Q: The target is a glutaredoxin domain-containing protein from candidate phyla bacteria.

Target sequence: MSKITIYSTATCGYCKMLKSYLQSKDIDYDEKHADQDQKLAEELYEKSGQLGVPFTIIEKEDGTVEKVLGFDRNKINSVLGIA

Starting nanobody, numbered sequentially: EVQLVESGGGLVQAGDSLRLSCTASGRTSSGYIMAWFRQAPGKEREFVSVILVSVGFTDYADSVRGRFSISADSAKNTVYLQMNSLKPEDTAVYYCAVTRMMFTVRVRDPESWAHWGQGTQVTVSS

In silico complex, binder last:
Amino acid sequence: MSKITIYSTATCGYCKMLKSYLQSKDIDYDEKHADQDQKLAEELYEKSGQLGVPFTIIEKEDGTVEKVLGFDRNKINSVLGIA
Amino acid sequence: EVQLVESGGGLVQAGDSLRLSCTASGRTSSGYIMAWFRQAPGKEREFVSVILVSVGFTDYADSVRGRFSISADSAKNTVYLQMNSLKPEDTAVYYCAVTRMMFTVRVRDPESWAHWGQGTQVTVSS
Repeated sequence: MSKITIYSTATCGYCKMLKSYLQSKDIDYDEKHADQDQKLAEELYEKSGQLGVPFTIIEKEDGTVEKVLGFDRNKINSVLGIA
Repeated sequence: EVQLVESGGGLVQAGDSLRLSCTASGRTSSGYIMAWFRQAPGKEREFVSVILVSVGFTDYADSVRGRFSISADSAKNTVYLQMNSLKPEDTAVYYCAVTRMMFTVRVRDPESWAHWGQGTQVTVSS
């Protein structure tokens, strides 16, 4: 349904927590390793205005795009309709 | 714990070049970001340049773009700032800073940076 993209690094603990949370809800996502590819670091910087991770883009079916900085569980739940 | 040591500062004439070095000791990993900031007397600390060491992503303040170049030697845990076409306005204490790609990192904001070196003085005479 929604398309979810997570920008992450190999050593990011909050990224692991976010991925584990989404997996526990059976929610699919794509992952972009911003510490391993210069073009992905450029994407993170351009789309978020900063270099921190996790950074999550949620593209809803109605065309809305939500951007979440950090592991903000409340905002993730609100955007995805998770109780 | 990361410790940062800057070197390479000095007194030069306008139009000269200098190369600053910043060596990090302690554990470094992928997702490590390093930057140069500078502070002139009576002014706030300002962003100069940033590098994401693992992939070589860089950015620069507009005032130095085209004149300064940041680079890294990851084998030596060292970041360099090549400063060309120096102007008297470049006179400042130059600081090296480091942080991880964790939490919000607004690179131009000094508060985003976890660790700082002691600084090295660059003086450019006219």

A: Every structure and effect described here comes from computer prediction of the interface rather than from measurement.

Q: The first trial makes binder mutations S30T and L52H. S30 hydrogen-bonds to target D35, and L52 grazes target A34 and A41. What happens?

A: The pair is predicted to be severely damaging. No reliable binding pose emerges, so neither mutation can be singled out. Histidine may be too polar or awkwardly shaped to replace this CDR2 leucine.

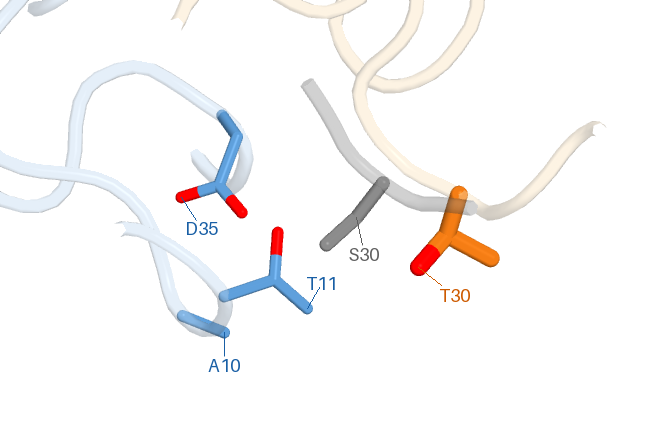
S30T overlaid on the earlier pose near target T11 and D35, with the old side chain gray, the new one orange and target residues blue. Throughout, dashed lines are the polar contacts of just the one model drawn; the description keeps to bonds found in a majority of the models.

Q: What about L52F with V105A? V105, in CDR3, hydrogen-bonds through its backbone to target Q50 and L51 and rests against target G52.

A: Heavy damage is predicted again, and the pose is uncertain. Phenylalanine could crowd position 52, while alanine offers less surface for packing.

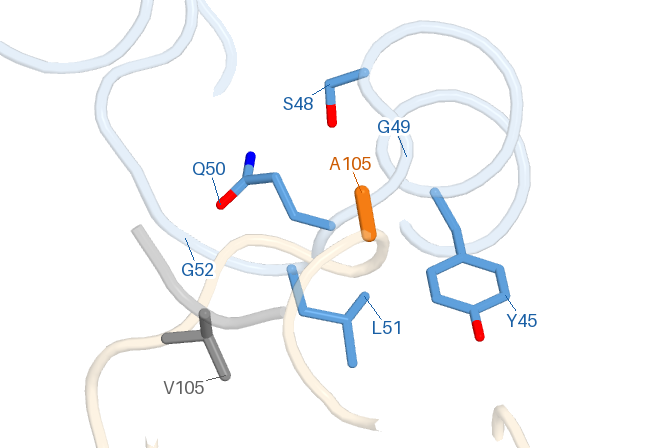
V105A overlaid on the earlier pose beside target Q50, L51 and G52.

Q: Next come F57D and V107E. F57 lies against target A41, E42, Y45 and L51, and V107 shares the last two.

A: These are predicted to be very damaging, leaving no trustworthy pose. Both put negative charge on a largely hydrophobic patch, where it is probably costly to bury and may be repelled by target E42.

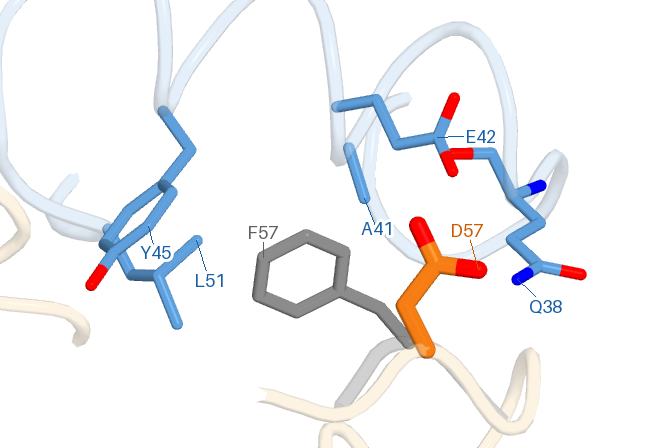
F57D overlaid on the earlier pose near target A41, E42, Y45 and L51.

Q: And G31S with F103G? G31, in CDR1, brushes target D35. F103 contacts target Y14 and forms a backbone hydrogen bond with target V53.

A: This combination is predicted to be advantageous and becomes the best design so far. S31 hydrogen-bonds to target D35 and touches target T9. G103 loses the ring contact but keeps the backbone bond, while binder M101 gains target D35 and V53, and binder M102 gains target C12. Glycine may let CDR3 settle closer, though serine's new bond could matter as much.

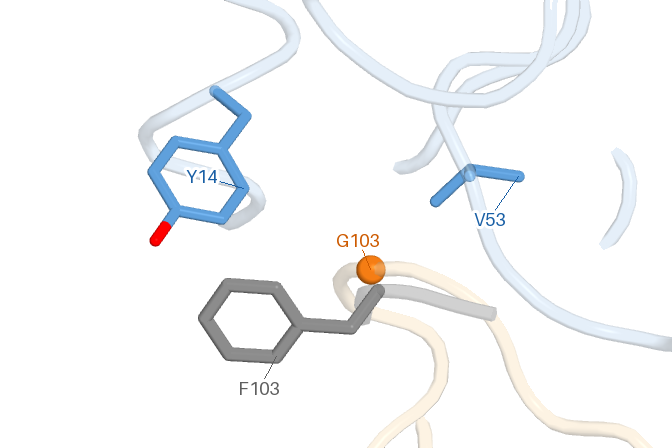
F103G beside target Y14 and V53.

Q: From that design, what do S54L and R108E do? S54 hydrogen-bonds to the backbone of target D35, and R108 skims target Y45.

A: They are predicted to be damaging and are dropped. L54 hardly reaches target D35, and E108 has no stable contact. Binder V105 gains packing on target L51, but binder M101 loses it on target A34, D35 and V53. Removing serine's hydroxyl plausibly loosens an anchor.

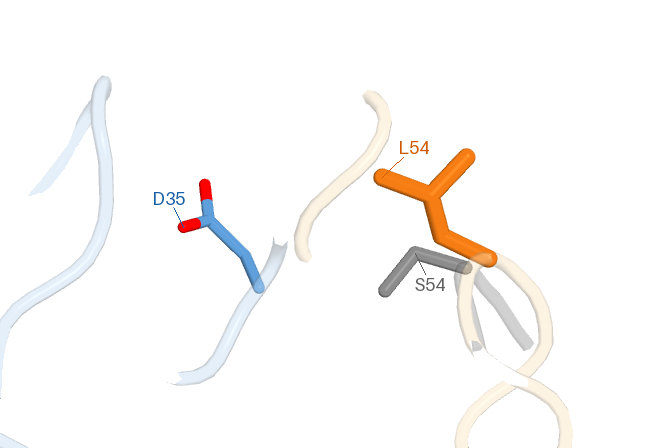
S54L next to target D35.

Q: How do M102D and T104I fare? In CDR3, M102 touches target C12 and Y14, and T104 touches target Q50.

A: The prediction is advantageous, making this the best design so far, with G31S and F103G retained. D102 contacts only target C12, and I104 now sits against target L69, although binder M101 loses target A34 and D35. Pairing isoleucine with leucine is a plausible hydrophobic gain, but its effect is not isolated.

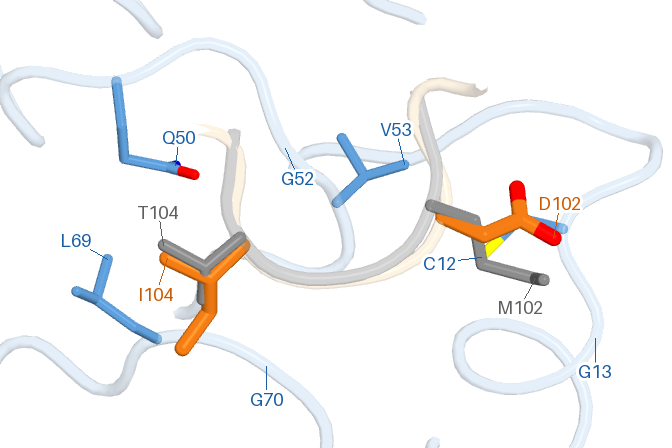
M102D and T104I near target C12, Q50 and L69.

Q: Now S31K and G103L, where S31 bonds to target D35 and G103 to the backbone of target V53?

A: These are predicted to be strongly damaging. K31 forms a salt bridge with target D35, but L103 loses the backbone bond and only grazes target Q50, G52 and V53. That loss may be the cause, though bulk alone cannot explain it, since phenylalanine kept the bond.

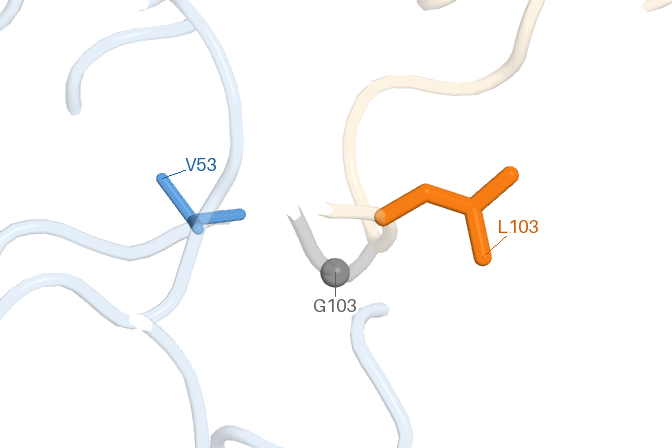
G103L beside target V53.

Q: What of I33Q and V55Y? I33 leans on target L51, and V55 lies along the target stretch from D35 to Q38.

A: Severe damage is predicted, with no dependable pose. Glutamine may be too polar a partner for leucine, or tyrosine too large for valine's place.

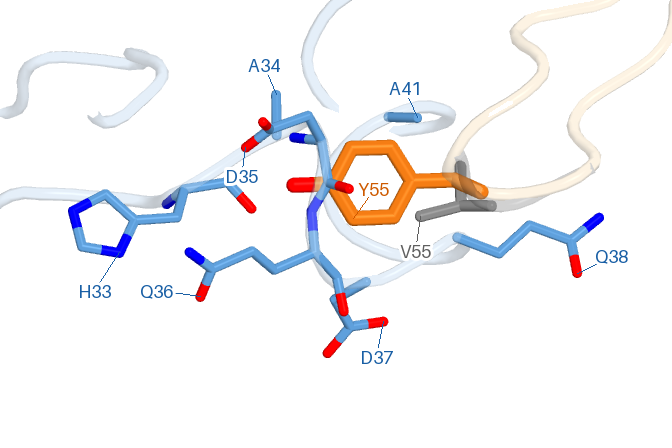
V55Y overlaid on the earlier pose along target D35 to Q38.

Q: Another trial combines L52E and V105T. L52 makes only glancing contact, while V105 runs along target Q50 to G52.

A: The result is predicted to be highly damaging. E52 has no steady partner, and T105 keeps its backbone bonds but stops packing against target G52. Binder S31 and S54 lose their bonds to target D35, and binder M101 loses target V53. These wider losses suggest that L52 may support the loops' shape, although threonine could contribute.

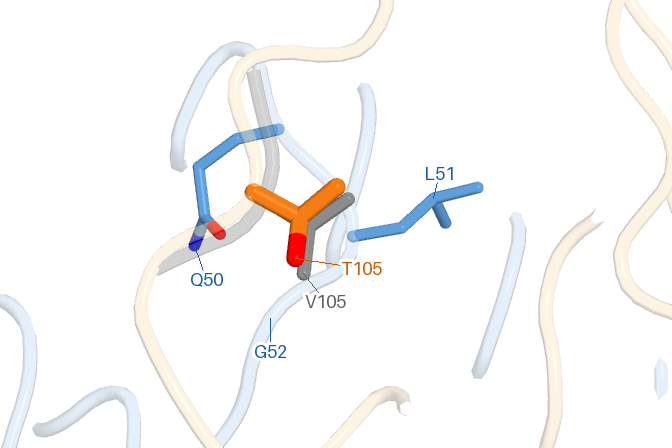
V105T beside target Q50, L51 and G52.

Q: And V105I at that same position, with D59S? D59 both hydrogen-bonds to and rests on target Y45.

A: The pair is predicted to be tolerated, with no clear gain, so it is not kept. S59 retains the packing without the hydrogen bond. I105 keeps valine's contacts and adds packing on target L51, and binder R100 bonds to the backbone of target T11. Either the lost bond matters little or these gains offset it.

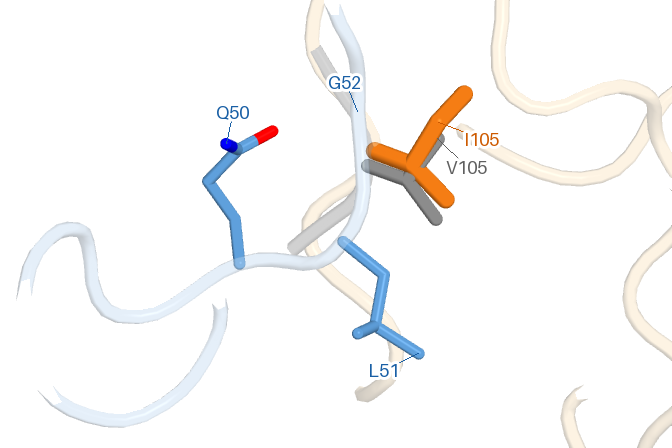
V105I beside target Q50, L51 and G52.

Q: What about L52I and D102E? L52 skims target A34 and A41, and D102 touches target C12.

A: They are predicted to be neutral and are not adopted. I52 meets target L51, while E102 adds packing on target Y14 and bonds to the backbone of target G13 and Y14. Binder S31 trades its bond to target D35 for one to target T11, and binder M101 loses target V53. Isoleucine probably fits because it preserves leucine's size and hydrophobicity.

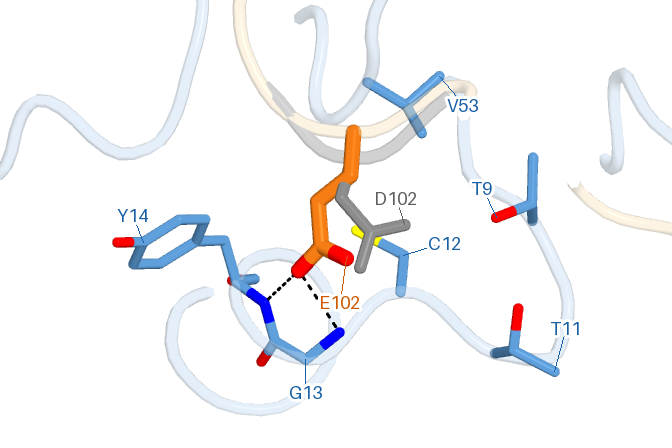
D102E near target C12, G13 and Y14.

Q: Suppose D102 becomes valine, D102V, alongside R100D. R100 only brushes target T11.

A: Both together are predicted to be tolerated, leaving the best design so far unchanged. D100 has no lasting contact, and V102 touches target C12 and Y14. Neither original charge appears essential.

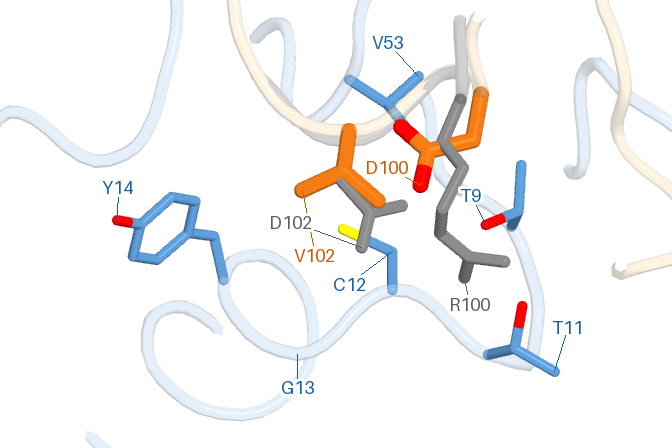
D102V and R100D near target T11, C12 and Y14.

Q: Then V50F and G56Q? V50 grazes target L51, and G56 grazes target Q38.

A: Little change is predicted, and neither is carried forward. F50 reaches target Y45 and L51, Q56 remains marginal, and binder V55 loses target D35. There seems to be room for a ring, without a net benefit.

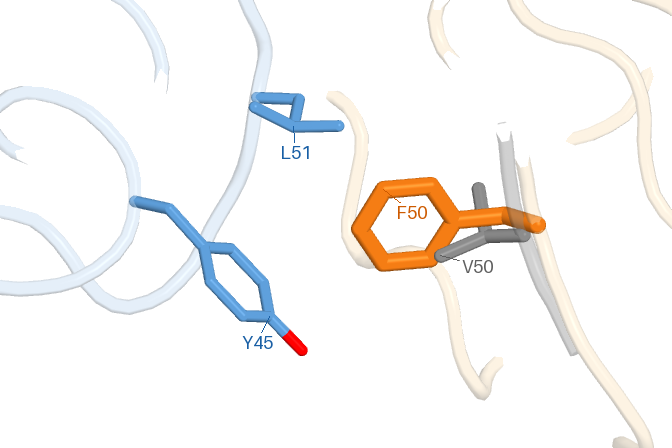
V50F against target Y45 and L51.

Q: How about D102L and I104M, where D102 contacts target C12 and I104 contacts target L69?

A: This pair is predicted to be damaging. Both contacts survive, and binder M101 regains target A34 and D35, but it loses target V53, and binder S31 loses its bond to target D35. Since position 102 accepts varied residues, flexible methionine replacing branched isoleucine at 104 is the likelier, though unproven, cause.

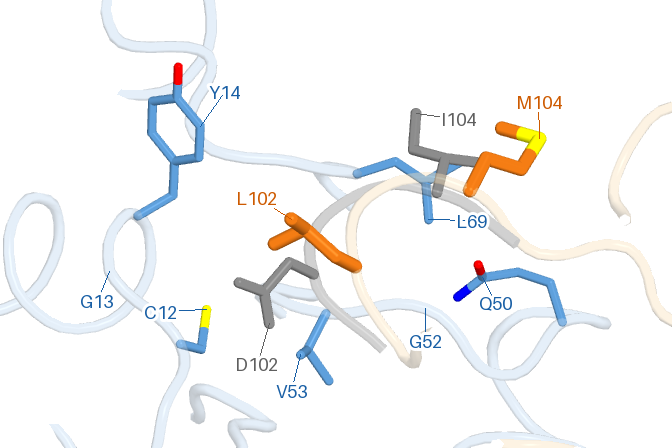
D102L and I104M near target C12 and L69.

Q: What follows from D102S with R106Y? D102 sits on target C12, and R106 lightly touches target Q50 and L69.

A: These are predicted to be tolerated but bring no advance. S102 keeps the contact with target C12, Y106 rests on target Q50, and binder M101 picks up target D35. Position 102 again seems undemanding.

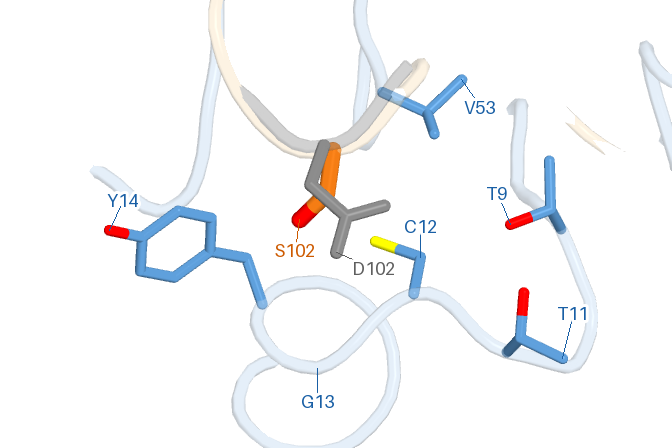
D102S near target C12 and Y14.

Q: And I33F with G103H? I33 contacts target L51, and G103 bonds to the backbone of target V53.

A: The predicted effect is severely damaging. F33 still meets target L51, but H103 loses the backbone bond, as leucine did. Binder D59 and V107 stop packing on target Y45, while binder M101 gains target A34 and D35. Either larger side chain could be shifting the binder out of place.

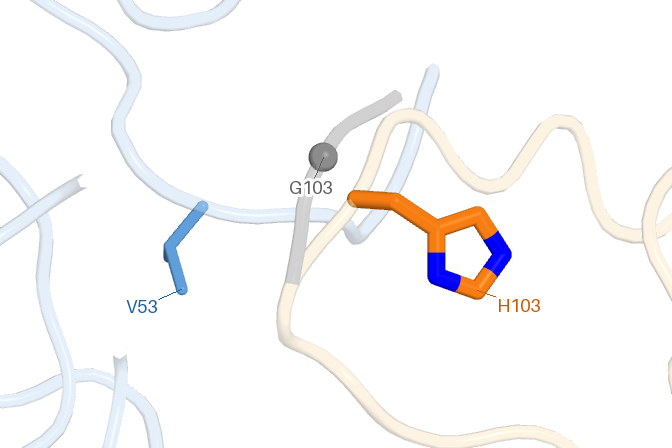
G103H beside target V53.

Q: What if I33 shrinks, in I33V, together with E111S? E111 has no steady target contact.

A: That is predicted to be tolerated, and the best design so far stands. V33 hardly reaches target L51, and S111 makes no stable contact. Binder V105 now packs against target L51, perhaps compensating.

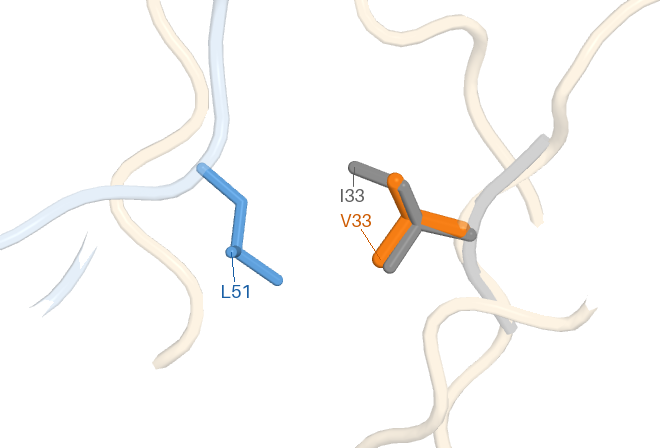
I33V near target L51.

Q: What do F57R and D59E do? F57 covers target A41, E42, Y45 and L51, and D59 bonds to target Y45.

A: They are predicted to be very damaging. R57 keeps target A41 and E42 but loses Y45 and L51, and E59 touches target Y45 without a hydrogen bond. Because the D59S variant lost that bond without harm, the missing phenyl ring is the likelier cause.

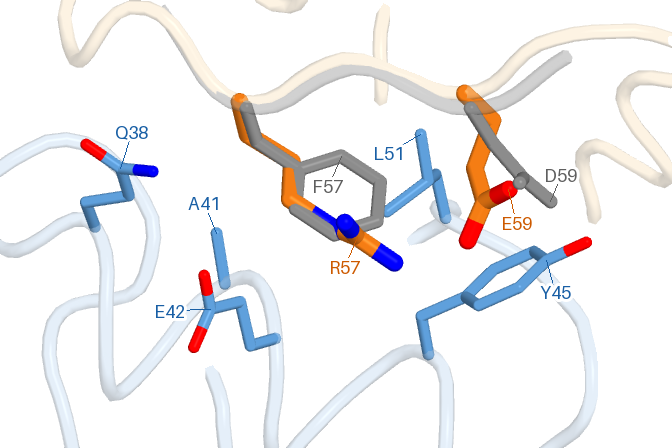
F57R and D59E near target A41, E42, Y45 and L51.

Q: And G56R with R106Y? G56 skims target Q38, and R106 skims target Q50 and L69.

A: The pair is predicted to be neutral and is not kept. R56 stays marginal, and Y106 again rests on target Q50. Both positions probably lie at the rim, where side chains have freedom.

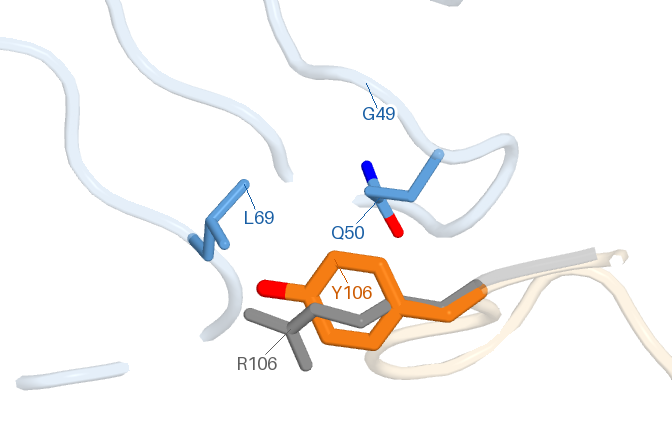
R106Y near target Q50 and L69.

Q: Which design is best overall?

A: The one carrying G31S, M102D, F103G and T104I. It is predicted to be far better than the start, with a confidently modelled interface.

Final sequence: EVQLVESGGGLVQAGDSLRLSCTASGRTSSSYIMAWFRQAPGKEREFVSVILVSVGFTDYADSVRGRFSISADSAKNTVYLQMNSLKPEDTAVYYCAVTRMDGIVRVRDPESWAHWGQGTQVTVSS

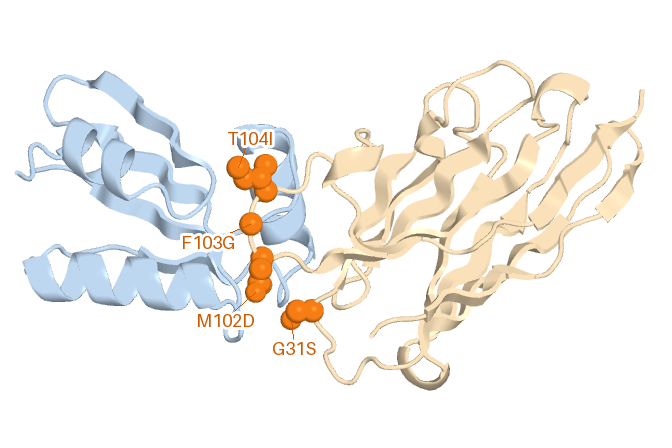
The final complex, with the target pale blue, the binder pale orange and side chains that differ from the start as orange spheres.

Q: What does this target want from a binder?

A: The predictions favor a CDR3 whose backbone bonds to target V53 through binder positions 101 and 103, and to target Q50 and L51 through 105. Glycine suits 103, isoleucine at 104 meets target L69, and valine or isoleucine suits 105. The target patch around Y45 and L51 favors hydrophobic partners: phenylalanine at binder 57, valine at 107, and isoleucine or valine at 33. Near target D35, serines at binder 31 and 54 supply hydrogen bonds, with V55 packing alongside. Binder 52 favors leucine or isoleucine despite little direct contact, whereas 56, 102 and 106 allow variety.

The predictions disfavor charge at 57, leucine or histidine at 103, and polar or aromatic residues at 52, although each was tried only with a second mutation. Extra contacts alone bring no assured gain, and preserving the backbone bonds and hydrophobic patch appears to matter more.